The surface covered by this antibody Fv ran across several strands of its target, onto the neighboring loops and over helices bearing charged side chains. The target was methylated-DNA--protein-cysteine methyltransferase, a DNA repair protein, from Carnobacterium.

Target sequence: MLINSPIGFLHILEDQQGITNIIFVNEEEALAIKKVTTGPFGKQLALELERYFSGELKKFTVPLSLQVGTPFQQHVWQALQNVPYGSTQSYADIAVAIENPKAVRAIGQANRNNPLPIVIPCHRIIGKNGSMTGYSGASEIGIAKKRYLLALEKNNCVSAR

Starting design: VH: EVQLVQSGAELKKPGESLKISCKASGYSFTSYYIVWVRQMPGEGLEWMGSIYPDDSDTRYSLSFEGRVTFSVDKSTTTAYLQWSSLKVSDSAIYYCARPMGEANFLFGLAPWGQGTLVTVSS VL: DIVMTQSPSSLSASVGDRVTITCRASQSISHLLNWYQQKPGKAPKVLIYAADLLRSGIPSRFSGSGSGSHFTLTISSLQPEDFATYYCQEGAVPPSITFGQGTKVEIK

Computed backbone of the complex, before any changes:
């Protein structure tokens, strides 16, 4: 499934249990995948993403199928799901949450390799001083996506309360 | 156009050092892993490792850790594969490749460089 | 630690034949499997991604199936340009990947 969003094209994959991947693609890559059939979880996620980017949706309800990655990576991705909408935490906060305080660099790598960005909120993890650079994918394009998502959530968290 | 262009063939002797290059163009170099793949004569594809150019975070295959070094130069959008001391068993074709997706491997690797033939003989 | 095993390692076939290549993973990789074609002297080319999704521009005679640990590449009617070596590749533990050992398809 392909979705156009304010932060670019998203390719959505699913299995019998839920959404397995959300993948950022450029325009050329998006043209290569136009004819992909969509199952029920992809249809649900498309509606939820539309509501999320409009500022309406604060919590995703689509089932996720998190069946890949190392046990450490999966533990990090599960801890990320506990970071609330409109909030941020540091990599050190996640290290404490998974009871592995020495693992800050490895958490950065796990955050970059998150198979379900947006839904598993890797964008809510920032440097202690508010820095957008750090151990996760801090390219200029990636920083712009992260800033967009954080600003969207900040603006709508205040209005939703 | 998205391209990876590799440096030319090398003829080396055992014990010599070597650094080969992979020049990337047509995309945001820092947003995609660079993957190195070895293919020995008449054999299959072997993943050597991956590097993320933004922060130079590197994952080596167990078979290659300690035997090669990956690096990047962001200003020239070039990735490098380096040996400090070549062996005859390093004779192979070496490819650089990029995953199709940003920071993921789901779509496979495209594009590939054209390959660099390295021949190590006495 | 993921081991990918392809079978057969080689096969001979005629133009028009149906060809089936299998790939097995040592553990579940969900649908995170890609298929490549490589011709002599050329870099590999992606045919199928995510187990069963045909890349744009690849002929429809190529198809993939499977999930979990067992995967199949099928060429429904072999053409002269399809004589090549085929590889599967998993990506279940990023940024690590593993290739299968390859299947050479030769003219009978």
């Amino acid at each position: 499934m392909l979705i156009n969003s304010p932060i670019g094209f998203l390719h959505i994959l699913e299995d019998q249990q839920g959404i397995t991947n959300i993948i950022f693609v450029n325009e050329e890559e998006a043209l290569a995948i136009k004819k992909v059939t969509t199952g029920p979880f992809g249809k649900q996620l498309a509606l939820e993403l539309e509501r999320y980017f409009s500022g309406e949706l604060k919590k995703f309800t689509v089932p996720l199928s998190l069946q890949v990655g190392t046990p450490f990576q999966q533990h990090v991705w599960q801890a990320l799901q506990n970071v609330p909408y409109g909030s941020t935490q540091s990599y050190a906060d996640i290290a404490v949450a998974i009871e592995n305080p020495k693992a800050v660099r490895a958490i950065g790598q796990a955050n970059r390799n998150n198979p379900l960005p947006i839904v598993i909120p890797c964008h809510r993890i920032i440097g202690k001083n508010g820095s957008m650079t750090g151990y996760s994918g801090a390219s200029e394009i990636g920083i712009a996506k992260k800033r967009y998502l954080l600003a969207l959530e900040k603006n709508n968290c205040v209005s939703a309360r | 156009e998205v391209q990876l262009v590799q440096s030319g063939a090398e003829l080396k002797k055992p014990g010599e050092s070597l650094k080969i290059s992979c020049k990337a163009s047509g995309y945001s170099f820092t947003s995609y892993y660079i993957v190195w793949v070895r293919q020995m004569p008449g054999e299959g594809l072997e993943w050597m490792g991956s590097i993320y150019p933004d922060d130079s975070d590197t994952r080596y295959s167990l078979s290659f850790e300690g035997r090669v070094t990956f690096s990047v130069d962001k200003s020239t959008t070039t990735a490098y594969l380096q040996w400090s001391s070549l062996k005859v068993s390093d004779s192979a074709i070496y490819y650089c490749a990029r995953p199709m997706g940003e920071a993921n491997f789901l779509f496979g690797l495209a594009p590939w460089g054209q390959g660099t033939l390295v021949t190590v003989s006495s | 630690d993921i081991v990918m095993t392809q079978s057969p390692s080689s096969l001979s076939a005629s133009v028009g034949d149906r060809v089936t290549i299998t790939c097995r993973a040592s553990q579940s990789i969900s649908h995170l499997l890609n298929w490549y074609q490589q011709k002599p002297g050329k870099a590999p080319k992606v045919l199928i991604y995510a187990a069963d999704l045909l890349r744009s521009g690849i002929p429809s005679r190529f198809s993939g199936s499977g999930s979990g640990s067992h995967f199949t590449l099928t060429i429904s009617s072999l053409q002269p340009e399809d004589f090549a070596t085929y590889y599967c590749q998993e990506g279940a533990v990023p940024p690590s990947i593993t290739f299968g050992q390859g299947t050479k398809v030769e003219i009978k």

All structures and binding effects described here were computed, and none was measured. Binder residues carry the prefix VH or VL, and residues without one belong to the target. Numbering is sequential along each chain. Each variant was built on the best design so far, called the reference, and compared with it.

## VH position 52

Changing VH tyrosine 52 to methionine probably left the binder holding the target more tightly, according to the prediction. Both side chains lay against Arg112, and flexible methionine may have fitted the arginine more easily than a rigid ring. Elsewhere, VH Tyr32 gained a hydrogen bond to Glu29 and VH Thr30 met Ser139, while VH Asp57 lost its salt bridge to Arg112. This variant became the reference.

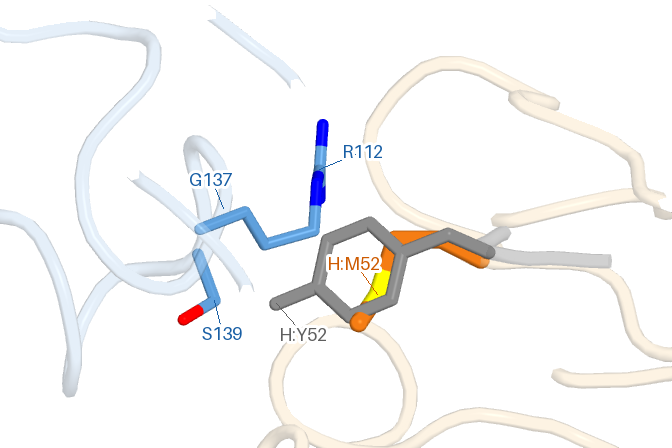
VH tyrosine 52 (gray, the old side chain) to methionine (orange, the new one), with target residues Arg112, Gly137 and Ser139 in blue. Throughout, dashed lines are the polar contacts of just the one model drawn; the text goes by what most predictions agree on, which may be fewer bonds.

## VH position 57

Next to the reference, the VH aspartate 57 to leucine variant was predicted to bind worse. Leucine still rested on Gln109 but could not replace the aspartate's hydrogen bond to it, and VH Ser31 lost its bond to Ser139. A branched hydrocarbon may have been a poor match for this polar patch. The aspartate stayed.

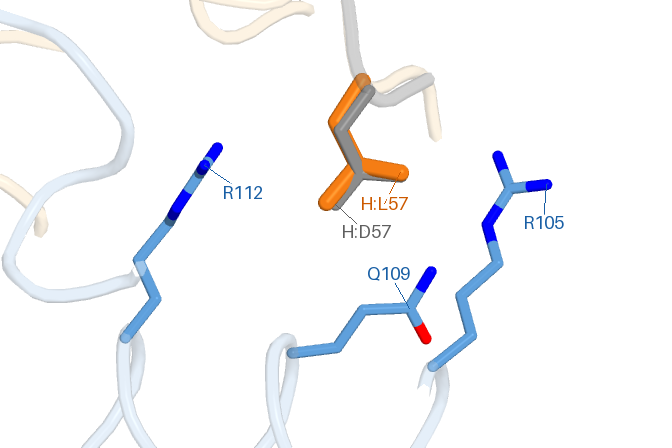
VH aspartate 57 to leucine, with target Arg105, Gln109 and Arg112.

## VL position 92

When VL alanine 92 to lysine was modeled, the stability of the complex was essentially unaffected. The main-chain hydrogen bond with Gly69 survived, and packing against Val68 gave way to a hydrogen bond to the backbone of Gln67. VH Asp57 regained its salt bridge to Arg112, but VH Glu102 parted from Phe24. Gains and losses seemingly balanced, and the reference was unchanged.

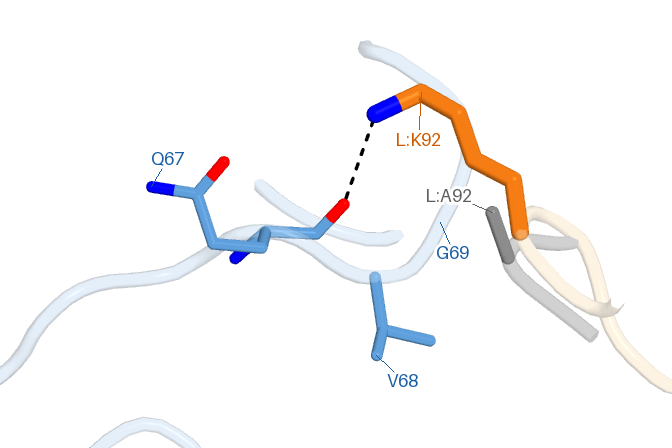
VL alanine 92 to lysine, beside target Gln67, Val68 and Gly69.

## VL position 55

Following VL arginine 55 to threonine, the target was expected to be bound about as well as by the reference. The arginine had only grazed Ala32, and threonine made no lasting contact, which suggested that this peripheral side chain contributed little. The substitution was not kept.

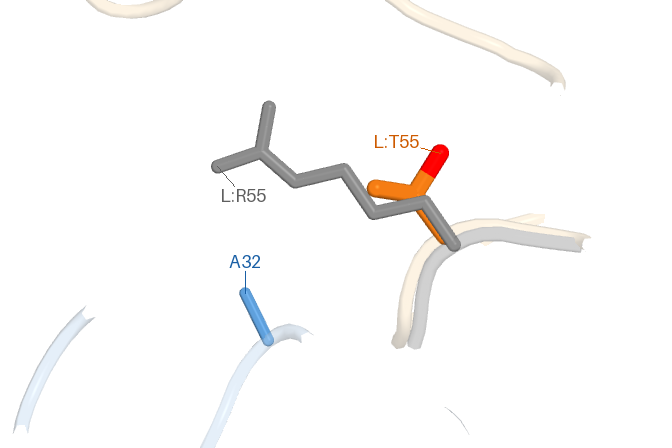
VL arginine 55 to threonine, with target Ala32.

## VH position 107

VH phenylalanine 107 to leucine tightened the predicted binding. The ring had lain on Leu13, Asn21 and Ile23, whereas leucine sat on His11 and Ile23. The smaller hydrophobic side chain may have let CDR-H3 settle better on the strands, since the backbone of VH Gly101 now bonded to Glu29. The salt bridge from VH Asp57 to Arg112 also returned. Leucine was carried forward.

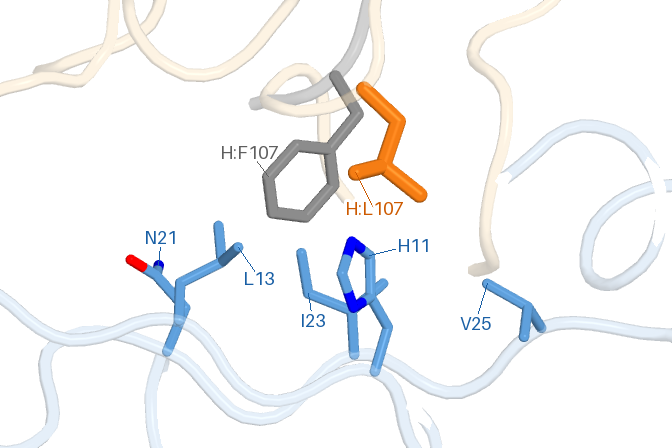
VH phenylalanine 107 to leucine, with target His11, Leu13, Asn21, Ile23 and Val25.

## VH position 104

Compared with the reference, the VH asparagine 104 to leucine variant bound worse in the model. Asparagine had packed against Ile23, while leucine only brushed Ile23, Asn113 and Pro115. Added hydrophobicity apparently brought no benefit without a close fit, and the substitution was dropped.

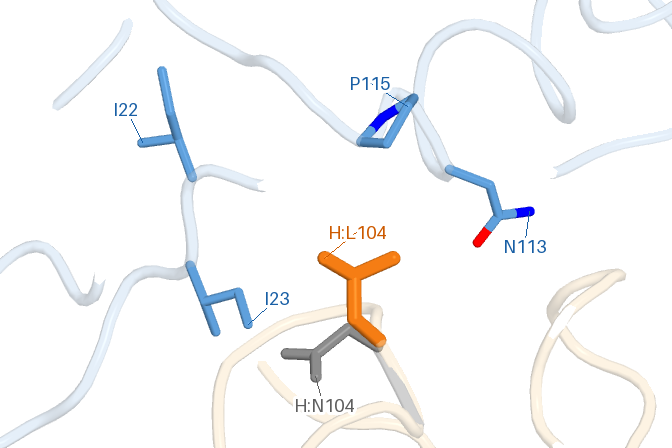
VH asparagine 104 to leucine, among target Ile22, Ile23, Asn113 and Pro115.

## VL position 30

When VL serine 30 to lysine was modeled, the complex was destabilized. Serine had simply leaned on Gln67. Lysine kept that contact and added a salt bridge to Asp15, hydrogen bonding to Ser65 and packing on Val68, although VH Asp55 no longer packed against Ser136. These contacts did not explain the outcome. The serine stayed.

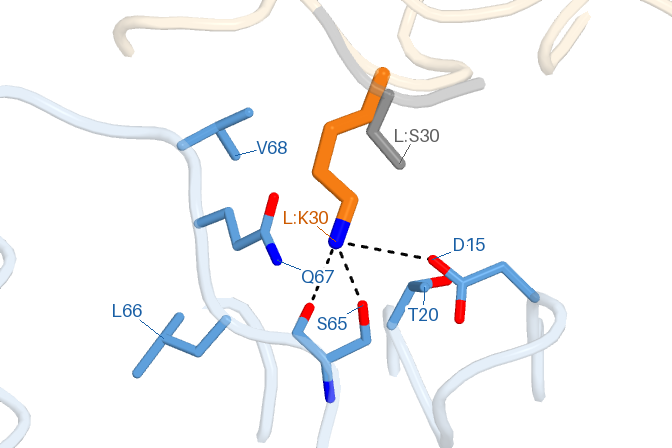
VL serine 30 to lysine, with target residues including Asp15, Ser65, Gln67 and Val68.

## VH position 55

After VH aspartate 55 to glycine, computed binding was weaker than for the reference. The aspartate had formed a salt bridge with Arg112 and a hydrogen bond with Ser136, and glycine kept neither. VH Ser56 picked up a hydrogen bond to Arg112, but VH Asp57 lost its salt bridge there. The carboxylate probably helped hold CDR-H2 around the arginine, and it was retained.

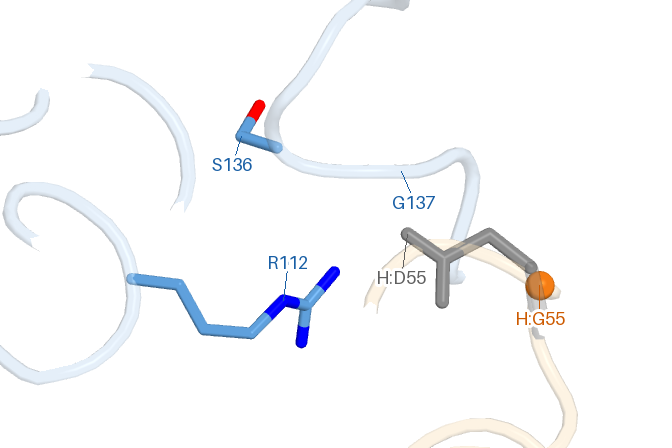
VH aspartate 55 to glycine, with target Arg112, Ser136 and Gly137.

## VH position 52 and VL position 54

Together, VH methionine 52 to glutamine and VL leucine 54 to aspartate left predicted binding about as tight as before. Glutamine, also unbranched and flexible near its base, lay along Arg112 as methionine had. VL position 54, previously out of steady contact, formed a salt bridge with Lys34, while VL Leu53 came off Val36. The separate effects could not be resolved, and neither substitution was kept.

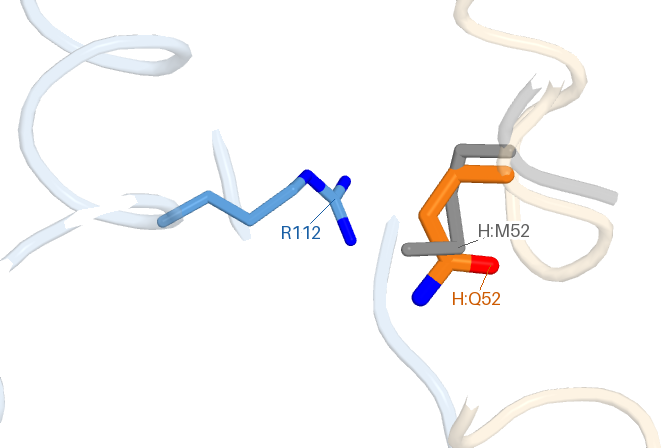
VH methionine 52 to glutamine, beside target Arg112.

## VH position 107 and VL position 28

Next to the reference, the variant with VH leucine 107 to aspartate and VL serine 28 to glutamine was predicted to bind worse. Aspartate only skimmed His11, Ile23 and Val25, giving up the leucine's packing, and VL Tyr49 lost its hydrogen bond to His11. VL Gln28 bonded to Gln67, where serine had made no stable contact. Placing a charge on a largely hydrophobic patch was the likelier cause, though it was not tested alone. Both were discarded.

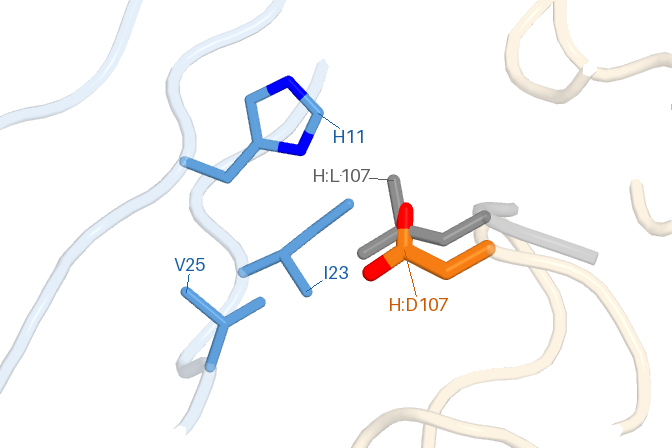
VH leucine 107 to aspartate, with target His11, Ile23 and Val25.

## VH position 106

When VH leucine 106 to isoleucine was modeled, the complex was stabilized. Both isomers rested on Asn21 and Ile23, and nothing changed elsewhere, so the contacts offered no explanation. Branching closer to the backbone may have improved the fit or steadied the loop. This variant became the reference.

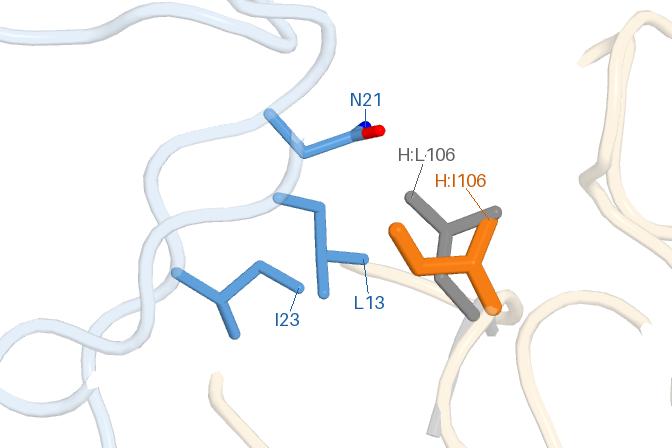
VH leucine 106 to isoleucine, with target Leu13, Asn21 and Ile23.

## VL positions 49 and 92

Following VL tyrosine 49 to lysine and VL alanine 92 to lysine, the target was expected to be bound far worse than by the reference. The framework tyrosine had hydrogen-bonded to His11. VL Lys49 instead paired with Glu29, which lost its contacts with VH Arg98 and VH Tyr32. VL Lys92 preserved the alanine's contacts with Val68 and Gly69 and had been neutral alone on an earlier reference. Competition for Glu29 by VL Lys49 was therefore the more plausible cause. The pair was rejected.

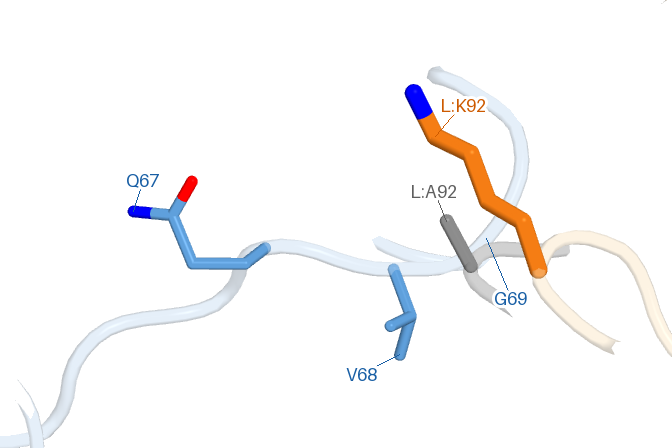
VL alanine 92 to lysine, with target Gln67, Val68 and Gly69.

## VL position 95

VL proline 95 to serine probably loosened binding, as judged by the model. Either residue made only glancing contact with Asn113, so the effect may have come from losing proline's restraint on CDR-L3. Packing shifted elsewhere too: VL Ala50 reached Leu13, while VH Asn104 left Ile23 and VH Gly101 lost its bond to Glu29. The proline stayed.

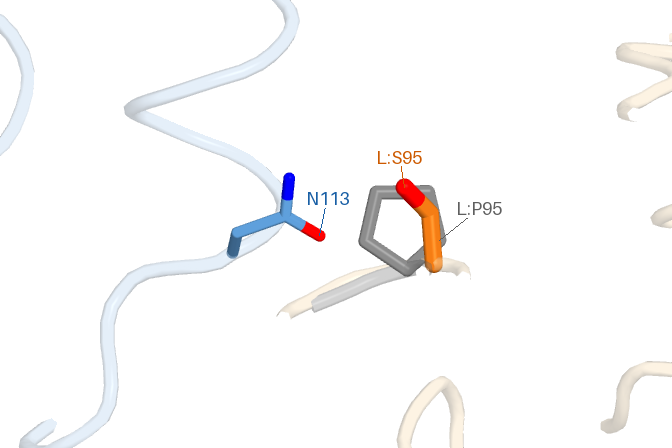
VL proline 95 to serine, near target Asn113.

## VH positions 31 and 57

Against the reference, the variant with VH serine 31 to tyrosine and VH aspartate 57 to methionine was computed to bind about equally well. Where serine had hardly reached Ser139 and Ile141, tyrosine lay on Ile141 and hydrogen-bonded to Lys145. Methionine stayed against Gln109 but gave up the hydrogen bond to it and the salt bridges to Arg105 and Arg112. The effects may have canceled, or both may have been small. Neither substitution was adopted.

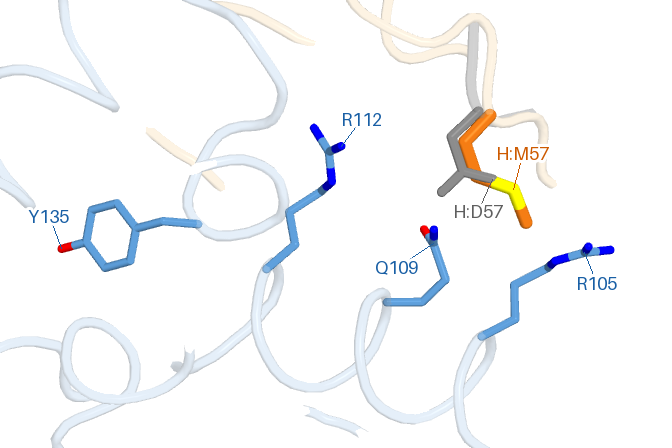
VH aspartate 57 to methionine, with target Arg105, Gln109, Arg112 and Tyr135.

## VH position 57 revisited

When VH aspartate 57 to serine was modeled, the complex was about as stable as before. A hydrogen bond to Arg112 replaced the salt bridges to Arg105 and Arg112 and the contacts with Gln109. The charge thus appeared dispensable, perhaps because the salt bridges barely repaid the cost of stripping water from the charged groups. The reference stood.

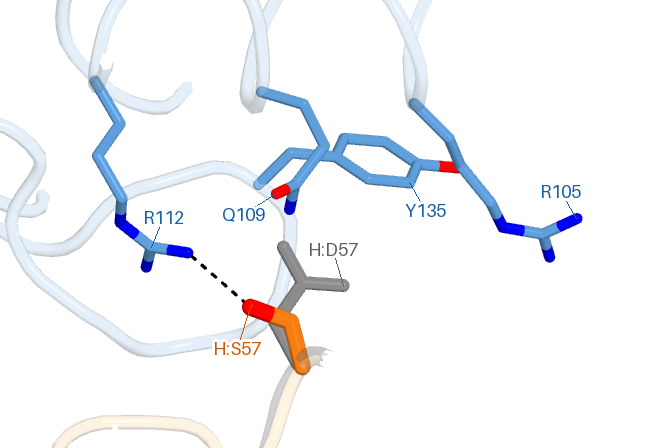
VH aspartate 57 to serine, with target Arg105, Gln109, Arg112 and Tyr135.

## VL position 94

After VL proline 94 to histidine, predicted binding fell below that of the reference. Histidine still touched Asn113, but the backbone hydrogen bond to Gln73 disappeared, and VH Asp57 lost its salt bridge to Arg105. Proline may have held the CDR-L3 backbone in position for Gln73, and it was retained.

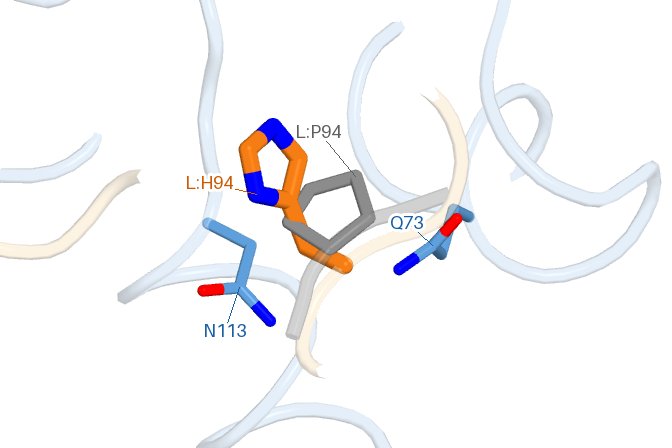
VL proline 94 to histidine, with target Gln73 and Asn113.

## VH position 54 and VL position 92

VH aspartate 54 to proline, combined with VL alanine 92 to lysine, left the binder gripping the target more tightly in the model. Proline lay against Gly137, replacing the aspartate's salt bridge to Arg112 and contact with Ala138. Lysine kept the main-chain bond with Gly69 and traded packing on Val68 for a hydrogen bond to the Gln67 backbone. VH Ser28 also reached Ile141, and VL His31 engaged Asn21 and Gln67. The lysine's earlier neutrality hinted at a role for the proline, but proline was never tried alone, so the gain belonged to the pair. Both were kept.

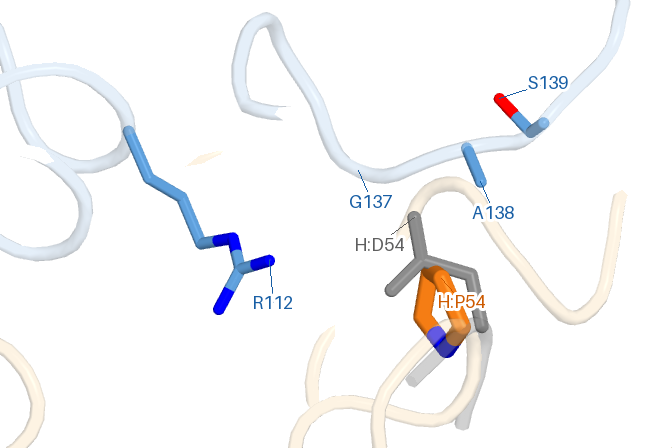
VH aspartate 54 to proline, with target Arg112, Gly137, Ala138 and Ser139.

## The resulting design

The best design combined VH tyrosine 52 to methionine, VH aspartate 54 to proline, VH leucine 106 to isoleucine, VH phenylalanine 107 to leucine and VL alanine 92 to lysine. It was predicted to bind far better than the starting design, and its interface was modeled with confidence.

Final sequence: VH: EVQLVQSGAELKKPGESLKISCKASGYSFTSYYIVWVRQMPGEGLEWMGSIMPPDSDTRYSLSFEGRVTFSVDKSTTTAYLQWSSLKVSDSAIYYCARPMGEANFILGLAPWGQGTLVTVSS VL: DIVMTQSPSSLSASVGDRVTITCRASQSISHLLNWYQQKPGKAPKVLIYAADLLRSGIPSRFSGSGSGSHFTLTISSLQPEDFATYYCQEGKVPPSITFGQGTKVEIK

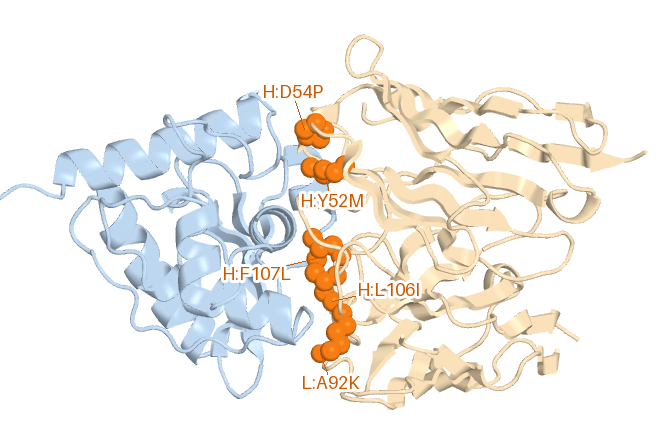
The whole final complex, with the target in pale blue, the binder in pale orange and the side chains that differ from the start as orange spheres.

## What the predictions favored

On the strands around His11, Leu13 and Ile23, the predictions favored medium-sized aliphatic side chains: isoleucine at VH 106 and leucine at VH 107. Fit seemed to matter more than hydrophobicity alone, since asparagine did better than leucine at VH 104.

Around Arg112, they favored a flexible side chain such as methionine at VH 52 and an aspartate at VH 55. VH 57 accepted aspartate or serine but fared worse with leucine. Proline at VH 54 was favored in combination with lysine at VL 92, a position whose backbone bonded to Gly69 with either side chain. CDR-L3 did best with its prolines at VL 94 and 95 intact.

The predictions also supported leaving Glu29 to VH Tyr32, VH Arg98 and the VH Gly101 backbone, with VL Tyr49 on His11. They argued against lysine at VL 30 and, on the evidence of paired substitutions, against lysine at VL 49 and aspartate at VH 107. A new salt bridge was no reliable sign of improvement on this surface, where the predicted gains from single substitutions came from reshaping side chains that already touched the target.